User: The target is Mediator of RNA polymerase II transcription subunit 31 from Mucorales.

Target sequence: MTTNGDQEKNRFQIELEFIQCLSNPWYLNNLAQQQYFKDPEFINYLEYLTYWKDPEYAKFVMYPHALYFLDLLQYPQFRDYISTSENTQEVHRMQYYHWMYLRNPPRPSEDPAAAPASAQQEQQPSATSSSSAPTS

Starting minibinder sequence: SLEEAIKEFYEILEYMESKGANGLVKVLLEILKDRTGAKSIDEISDENLERKIKKAKELMKKGGMDPWEIFFELIEVISSFFRFSWRRVFR

Modelled complex:
């Protein structure tokens, strides 16, 4: 029946768009703040979406971190963790360092989303030697 | 050697903490405790544990010590102990 194929395409797009949003730690924080993680049907939905980890579906996910966050969301410990702004900033900073490692060629992408949002550090994660007096 | 793998696991956690991931390390340890019943990785009797930690360490070296990739590899190590339970709500 043609409507079954159309319904499958609509569901595919809705699920994909939602999964892509999971790559943003502040979107995860918003889900926690809106009490979605307290709804057992929403938790079941997150578990259902894990089929997107199969390669035939994962190939359509633009942001592979979305699938990593989907995995983390299966753990109530992570759902509780991401409910505060301080913890969300920790995840955002870790994700930003990852993008810096991947996107630090001679000419990075022109996408301004690679810029740090809330970092106060000099972005020097390596340990310093005996002259460890930092300057700005 | 399982003893060496356990030592390497804790060195990886210390590295992540040095990069400001203290909260994520706590989450990792709480997930480990919940999934295995163990209070620490020392108490886990999984024959594949050494191999899984060694794989995570190899990826850590390959990724240039990227703490985010390391964190996800450690989650994969933990989740593969109970891969069947990935499809169910955790207690």
């Amino acid at each position: 029946m043609t409507t079954n194929g159309d319904q499958e395409k609509n569901r595919f797009q809705i699920e994909l768009e939602f999964i892509q949003c999971l790559s943003n730690p502040w979107y995860l924080n918003n889900l926690a703040q809106q009490q979605y993680f307290k709804d057992p049907e929403f938790i079941n939905y997150l578990e259902y979406l894990t089929y997107w980890k199969d390669p035939e579906y994962a190939k359509f996910v633009m942001y592979p971190h979305a699938l990593y966050f989907l995995d983390l969301l299966q753990y109530p410990q992570f759902r509780d963790y991401i409910s505060t702004s301080e913890n969300t900033q920790e995840v955002h900073r870790m994700q930003y360092y990852h993008w810096m490692y991947l996107r630090n060629p001679p000419r990075p992408s022109e996408d301004p989303a690679a810029a740090p949002a809330s970092a106060q550090q000099e972005q020097q994660p390596s340990a310093t030697s005996s002259s460890s007096a930092p300057t700005s | 050697s399982l003893e060496e793998a356990i030592k390497e696991f804790y060195e990886i956690l210390e590295y992540m903490e040095s990069k400001g991931a203290n909260g994520l390390v706590k989450v990792l340890l709480e997930i480990l405790k919940d999934r295995t019943g163990a209070k620490s990785i020392d108490e886990i009797s999984d024959e594949n544990l050494e191999r899984k930690i060694k794989k995570a360490k190899e990826l850590m070296k390959k990724g240039g010590m990227d703490p985010w990739e390391i964190f996800f590899e450690l989650i994969e190590v933990i989740s593969s102990f109970f891969r069947f339970s990935w499809r169910r709500v955790f207690r």

Reply: All structures and outcomes here are computed, with each verdict on binding drawn from a score of the predicted interface rather than a measurement.

User: What does G20T do, in a binder loop just before helix 2?

Reply: The predicted effect is strongly negative. The backbone of binder G20 hydrogen bonds to target R93, and with threonine there the complex has no reliable pose. Glycine can adopt backbone angles that a branched residue resists, which may be what this loop needs. The starting design remains the baseline.

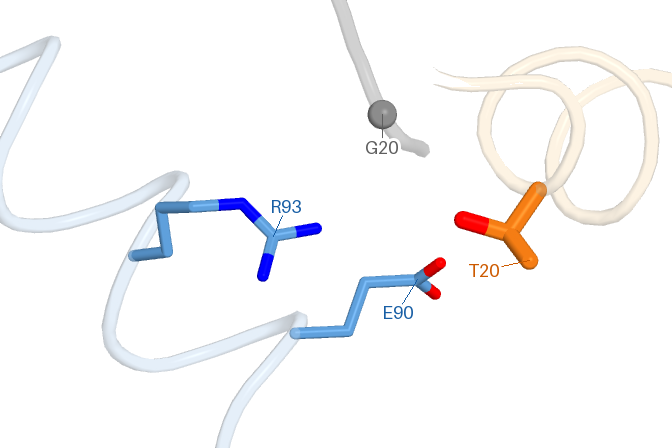
G20T overlaid on the baseline pose near target E90 and R93, with the old residue in gray, the new one in orange and target residues in blue. The close-ups each come from a single predicted structure, whose polar contacts are dashed; the text goes by what most predictions agree on, which may be fewer bonds.

User: What about M65F, in the loop before binder helix 4?

Reply: It is inferior by the score and is dropped. Methionine and phenylalanine both only graze target Y101, so the ring adds no real contact. The binder shifts, losing the bond from its G20 to target R93 and the packing of its W68 on target H65. The stiffer side chain may disturb the loop.

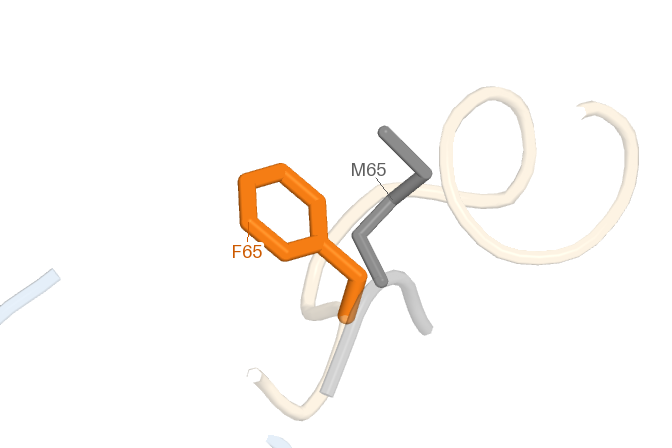
M65F on the binder, with no target residue near enough to draw.

User: And W68Y, near the start of binder helix 4?

Reply: The predicted effect is positive, and this becomes the baseline. The tryptophan hydrogen bonds to target H65 and packs against H65, F69, V91, M94, Q95 and H98. Tyrosine keeps that packing except for V91 and hydrogen bonds to Q95 instead.

As the pose adjusts, binder E69 bonds to target H65 and binder F72 reaches target F69, though binder G20 loses its bond. The smaller ring may let the helix settle more closely onto this partly polar patch.

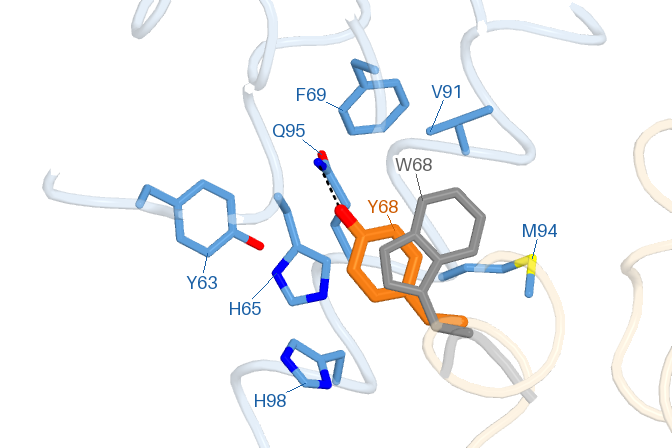
W68Y among target Y63, H65, F69, V91, M94, Q95 and H98.

User: How does F82K fare, in the loop after binder helix 4?

Reply: It is superior by the score, so the baseline now carries W68Y and F82K. Neither residue has a lasting target contact. The shifted pose restores the bond from binder G20 to target R93, while binder R35 and P67 leave target Y75 and M94, respectively. The benefit seems indirect, and the contacts do not settle its cause.

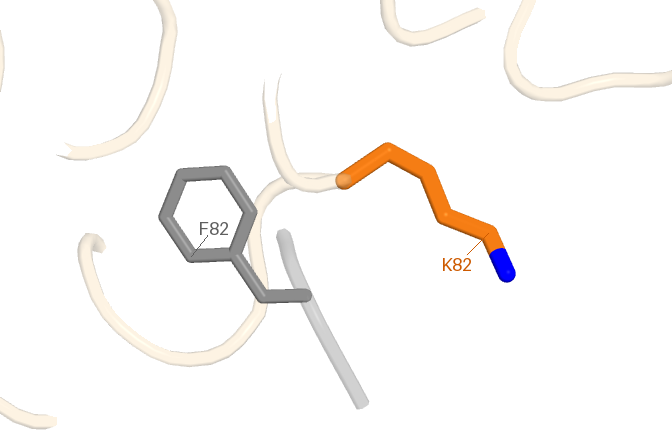
F82K with the old binder overlaid on the new pose and no target residue within drawing range.

User: Suppose the binder takes G23K in helix 2, with F72Y and I78M in helix 4.

Reply: That design is far inferior by the score, and the baseline stands. Binder K23 keeps the backbone bond to target E90, adding a salt bridge to target E86 and packing on target Y81. However, binder F72 rests on target H65, Y68, F69 and L72, and its replacement holds none of them. Position 78 has no steady contact either way.

The pose moves, and binder Y68 also loses its packing on target H65 and its bond to Q95. This design alone cannot divide the blame among the three mutations.

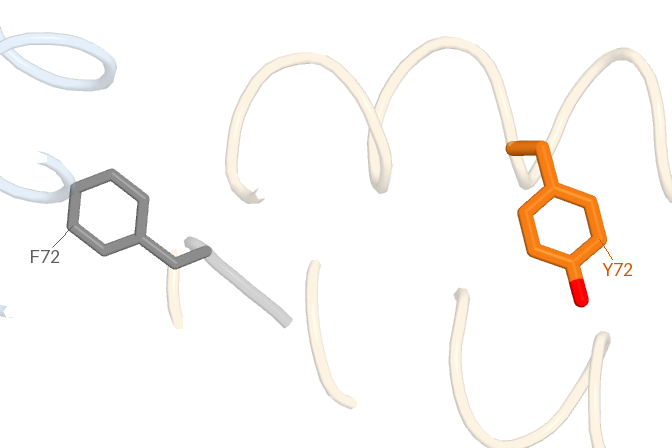
F72Y with the old binder overlaid on the new pose and no target residue close enough to show.

User: What does I78M do by itself?

Reply: Its predicted effect is negative, though less severe than the triple's, and it is not kept. Neither side chain steadily touches the target, yet the pose shifts and binder R35 returns to target Y75. Altered packing within the binder is possible, but the interface contacts do not explain the decline.

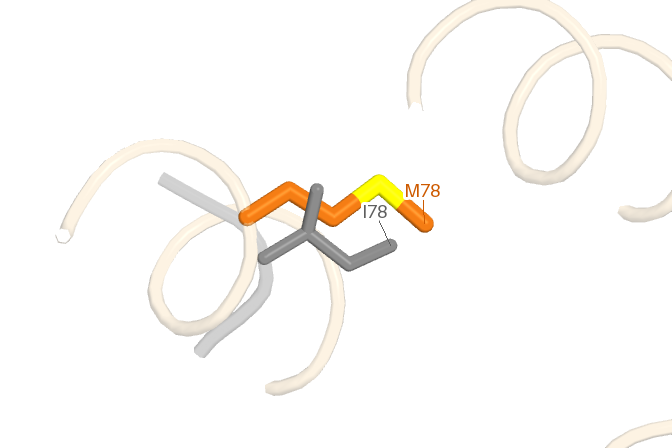
I78M on the binder, with no target residue near enough to draw.

User: How about V27A, in binder helix 2?

Reply: By the score it is much inferior to the baseline. The valine packs against target Q77, F78 and Y81, and the alanine design has no dependable pose. Removing two methyl groups probably leaves a gap against those aromatic rings. V27 stays.

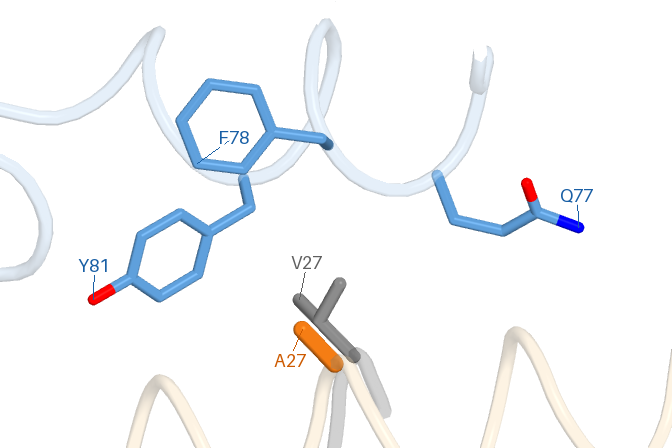
V27A overlaid on the baseline pose beside target Q77, F78 and Y81.

User: What happens with E69A, in binder helix 4?

Reply: The predicted effect is about neutral, so the baseline is unchanged. The glutamate hydrogen bonds to target H65 and packs on target H98, whereas alanine only brushes H98. In the shifted pose, binder Y68 takes over bonding to H65, and a few packing contacts come and go. The glutamate appears dispensable.

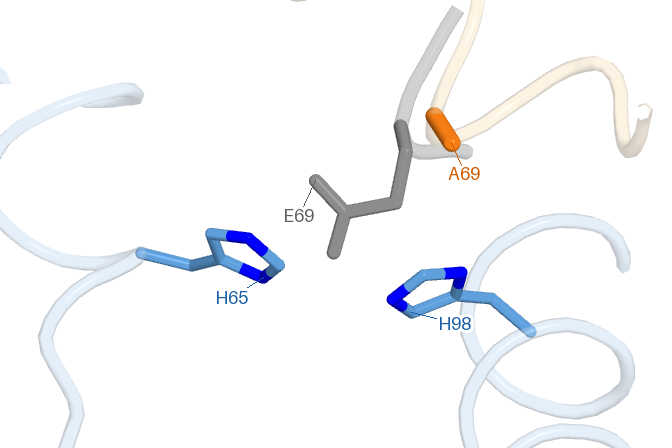
E69A beside target H65 and H98.

User: What if the binder combines I31A in helix 2 with F72Y and I75V in helix 4?

Reply: The predicted effect is large and negative, and none is adopted. In the baseline, binder I31 packs on target Y75 and Q77, while binder F72 and I75 both meet target L72. The variant has no trustworthy pose. Shrinking two hydrophobic side chains and making another more polar plausibly erodes the packing, but their separate shares are unknown.

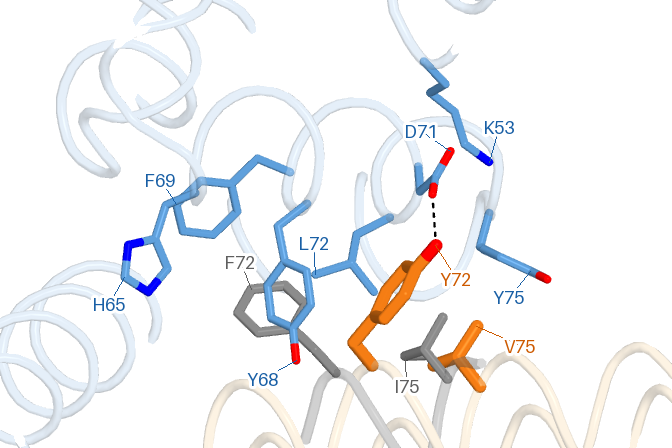
F72Y and I75V with target K53, H65, Y68, F69, D71, L72 and Y75.

User: And E69P in the binder?

Reply: It is far inferior by the score and is discarded. No reliable pose emerges. Since alanine is tolerated here, losing the glutamate's contacts with target H65 and H98 is an unlikely cause. Proline lacks an amide hydrogen and constrains the backbone, so it may distort helix 4 right beside binder Y68.

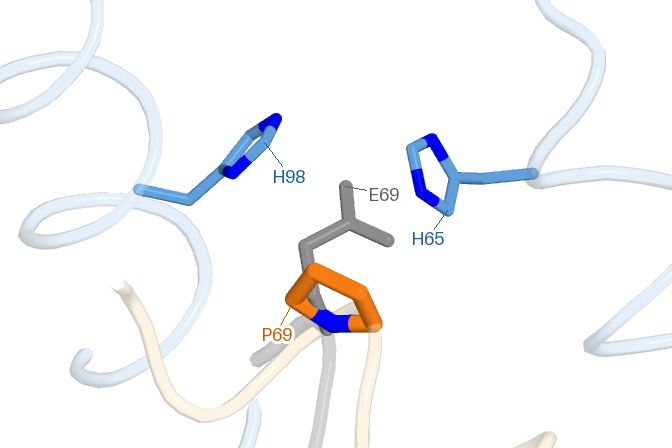
E69P overlaid on the baseline pose near target H65 and H98.

User: How does the binder respond to I31E?

Reply: The predicted effect is sharply negative, so isoleucine stays. It packs against target Y75 and Q77, while the glutamate design cannot be placed with any certainty. A charged group is probably a poor substitute for a branched hydrocarbon there, because covering it means stripping away water.

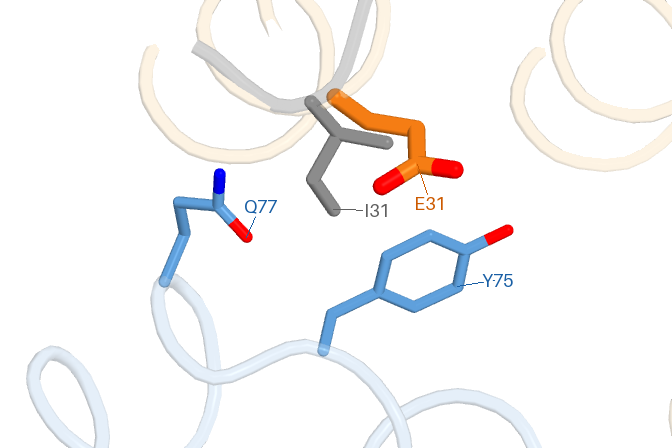
I31E overlaid on the baseline pose beside target Y75 and Q77.

User: What about V27F, D66W and Y68N together in the binder?

Reply: This design is greatly inferior by the score, and the baseline holds. With no credible pose, only the old contacts offer clues. Phenylalanine may crowd the valine's place against target Q77, F78 and Y81. Tryptophan replaces a loop aspartate that bonds to target H98, and asparagine removes the ring lying among target H65, F69, M94, Q95 and H98. Any of these could contribute.

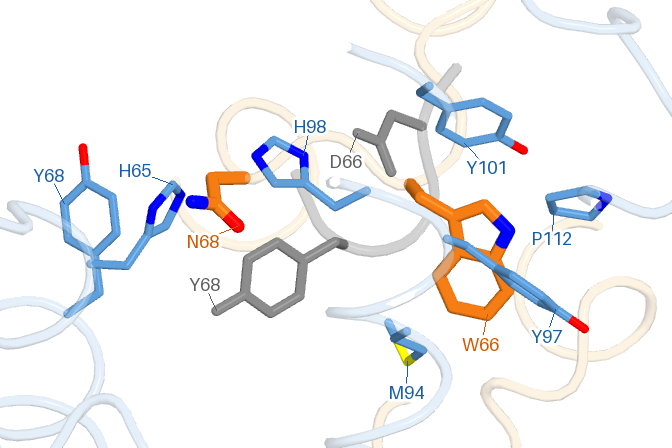
Y68N and D66W overlaid on the baseline pose with target H65, Y68, M94, Y97, H98, Y101 and P112.

User: What does I31V do in the binder?

Reply: The predicted effect is strongly negative, and the mutation is left behind. Valine still touches target Y75 and Q77, but the pose shifts, separating binder L24 from target M94 and binder V27 from target Q77. Together with I31E, this suggests that the site needs both the hydrophobicity and the reach of isoleucine.

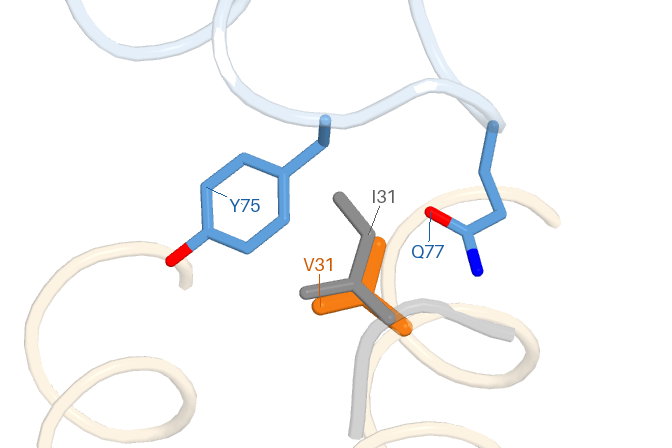
I31V beside target Y75 and Q77.

User: Consider A21Y in the loop before binder helix 2, with E69L and S79E in helix 4.

Reply: The combination is superior by the score, and all three join the baseline. Binder A21 scarcely reaches target E90 and M94, whereas tyrosine packs on both. Binder L69 keeps the packing on target H98 without the glutamate's bond to H65. Binder S79 only skims target Y75, while the longer glutamate packs against it and forms a hydrogen bond.

Binder Y68 switches its bond from target Q95 to H65, and binder F72 leaves H65. Binder L24 gains packing on target E90, as binder F71 does on M94. Fuller coverage at both ends of the interface may explain the gain, but no single mutation can be credited.

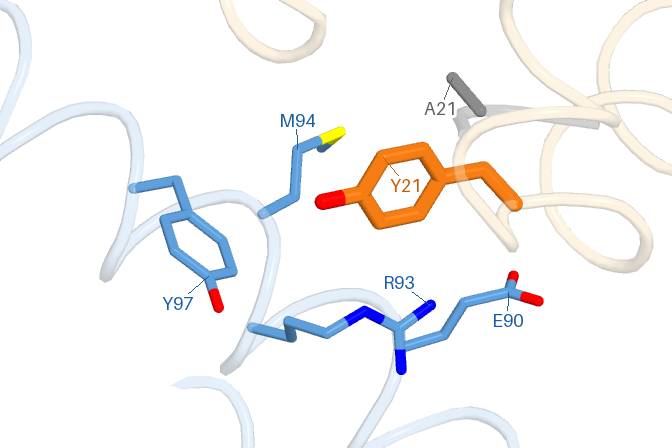
A21Y with target E90, R93, M94 and Y97.

User: How does the binder's G23K do alone on this baseline?

Reply: It is about level by the score and is not carried forward. Lysine keeps the backbone bond to target E90 and adds a salt bridge to target E86. Binder D34 and R35 gain bonds to target Q77 and Y75, respectively, but binder L24 loses packing on target E90 and V91, and binder F72 on target L72. These gains and losses may cancel.

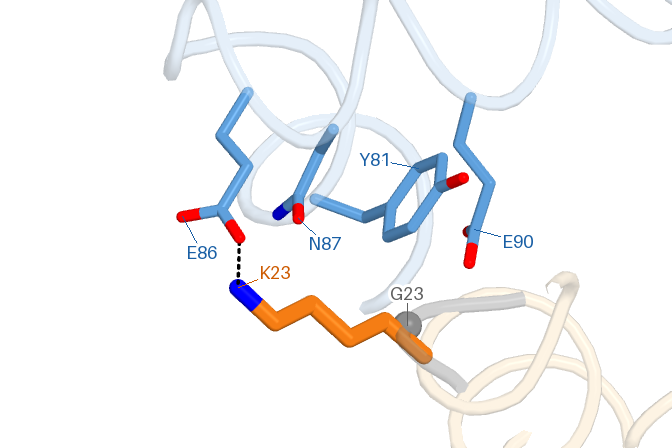
G23K near target Y81, E86, N87 and E90.

User: What comes of Y21K, L24F and F90H in the binder?

Reply: The predicted effect is heavily negative, with no reliable pose, so the baseline stays. Lysine removes the ring lying on target E90 and M94. Binder L24, in helix 2, fits among target Y81, E90, V91 and M94, where phenylalanine may be too bulky. Binder F90, in the tail, has no steady target contact. The first two mutations are likelier causes, though neither is isolated.

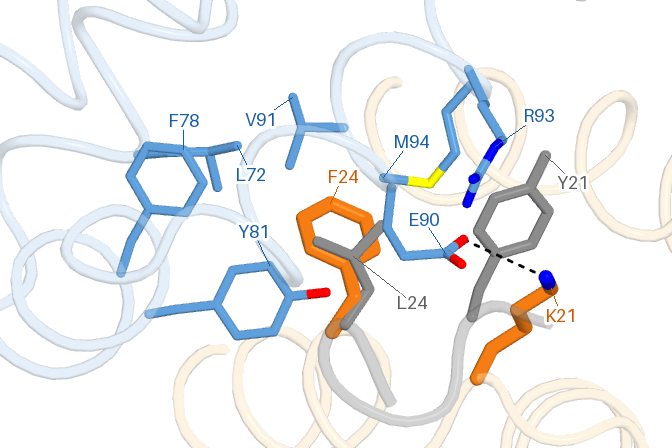
L24F and Y21K with target L72, F78, Y81, E90, V91, R93 and M94.

User: And the binder's F72Y on its own?

Reply: It is inferior by the score and is not kept. Phenylalanine packs on target Y68, F69 and L72, while tyrosine retains only target Y68. The pose shifts, pulling binder Y68 off target F69 and bringing binder E79 near the like charge of target D71. The added hydroxyl seems ill suited to this hydrophobic patch, consistent with both earlier combinations containing F72Y.

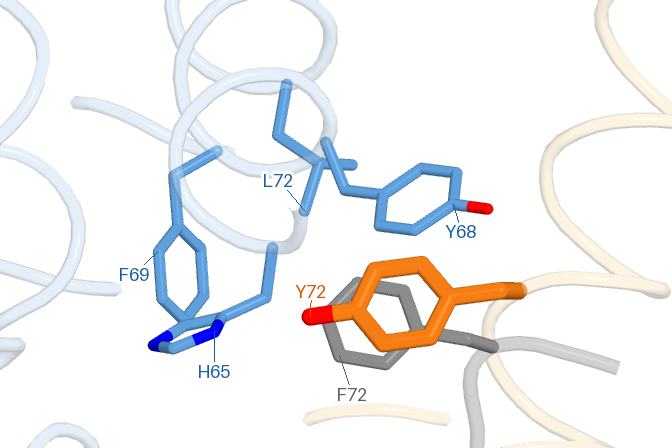
F72Y beside target H65, Y68, F69 and L72.

User: Which design is best overall?

Reply: The one carrying A21Y, W68Y, E69L, S79E and F82K. It is far superior to the start by the score, and its interface is predicted with confidence.

Final sequence: SLEEAIKEFYEILEYMESKGYNGLVKVLLEILKDRTGAKSIDEISDENLERKIKKAKELMKKGGMDPYLIFFELIEVIESFKRFSWRRVFR

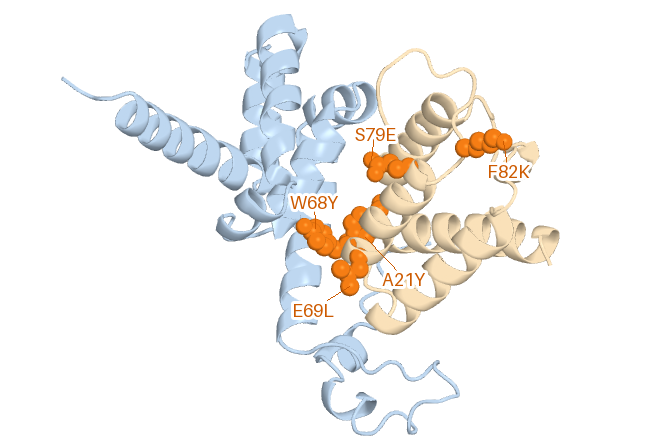
The final complex, with the target in pale blue, the binder in pale orange and side chains that differ from the start as orange spheres.

User: What does this target want from a binder?

Reply: The predictions favor closely fitted hydrophobic side chains on two helices. In binder helix 2, that means L24 against target Y81, V91 and M94, V27 against target F78 and Y81, and I31 against target Y75 and Q77. Just ahead of them, they favor glycine at binder 20, whose backbone bonds to target R93, while the backbone of binder 22 to 24 bonds to target E90.

In binder helix 4, they favor tyrosine over tryptophan at 68, among target H65, F69, M94, Q95 and H98, and phenylalanine at 72, against target Y68, F69 and L72. Binder F71 and I75 also cover target L72. Binder Y21, L69 and E79 are supported only as a group, and K82 appears to help indirectly.

The predictions argue against shrinking binder 27 or 31, or placing an acid at 31, proline at 69 or a hydroxyl at 72. They also disfavor M65F and I78M, despite little direct contact, and show no net reward for a lysine at binder 23 reaching target E86.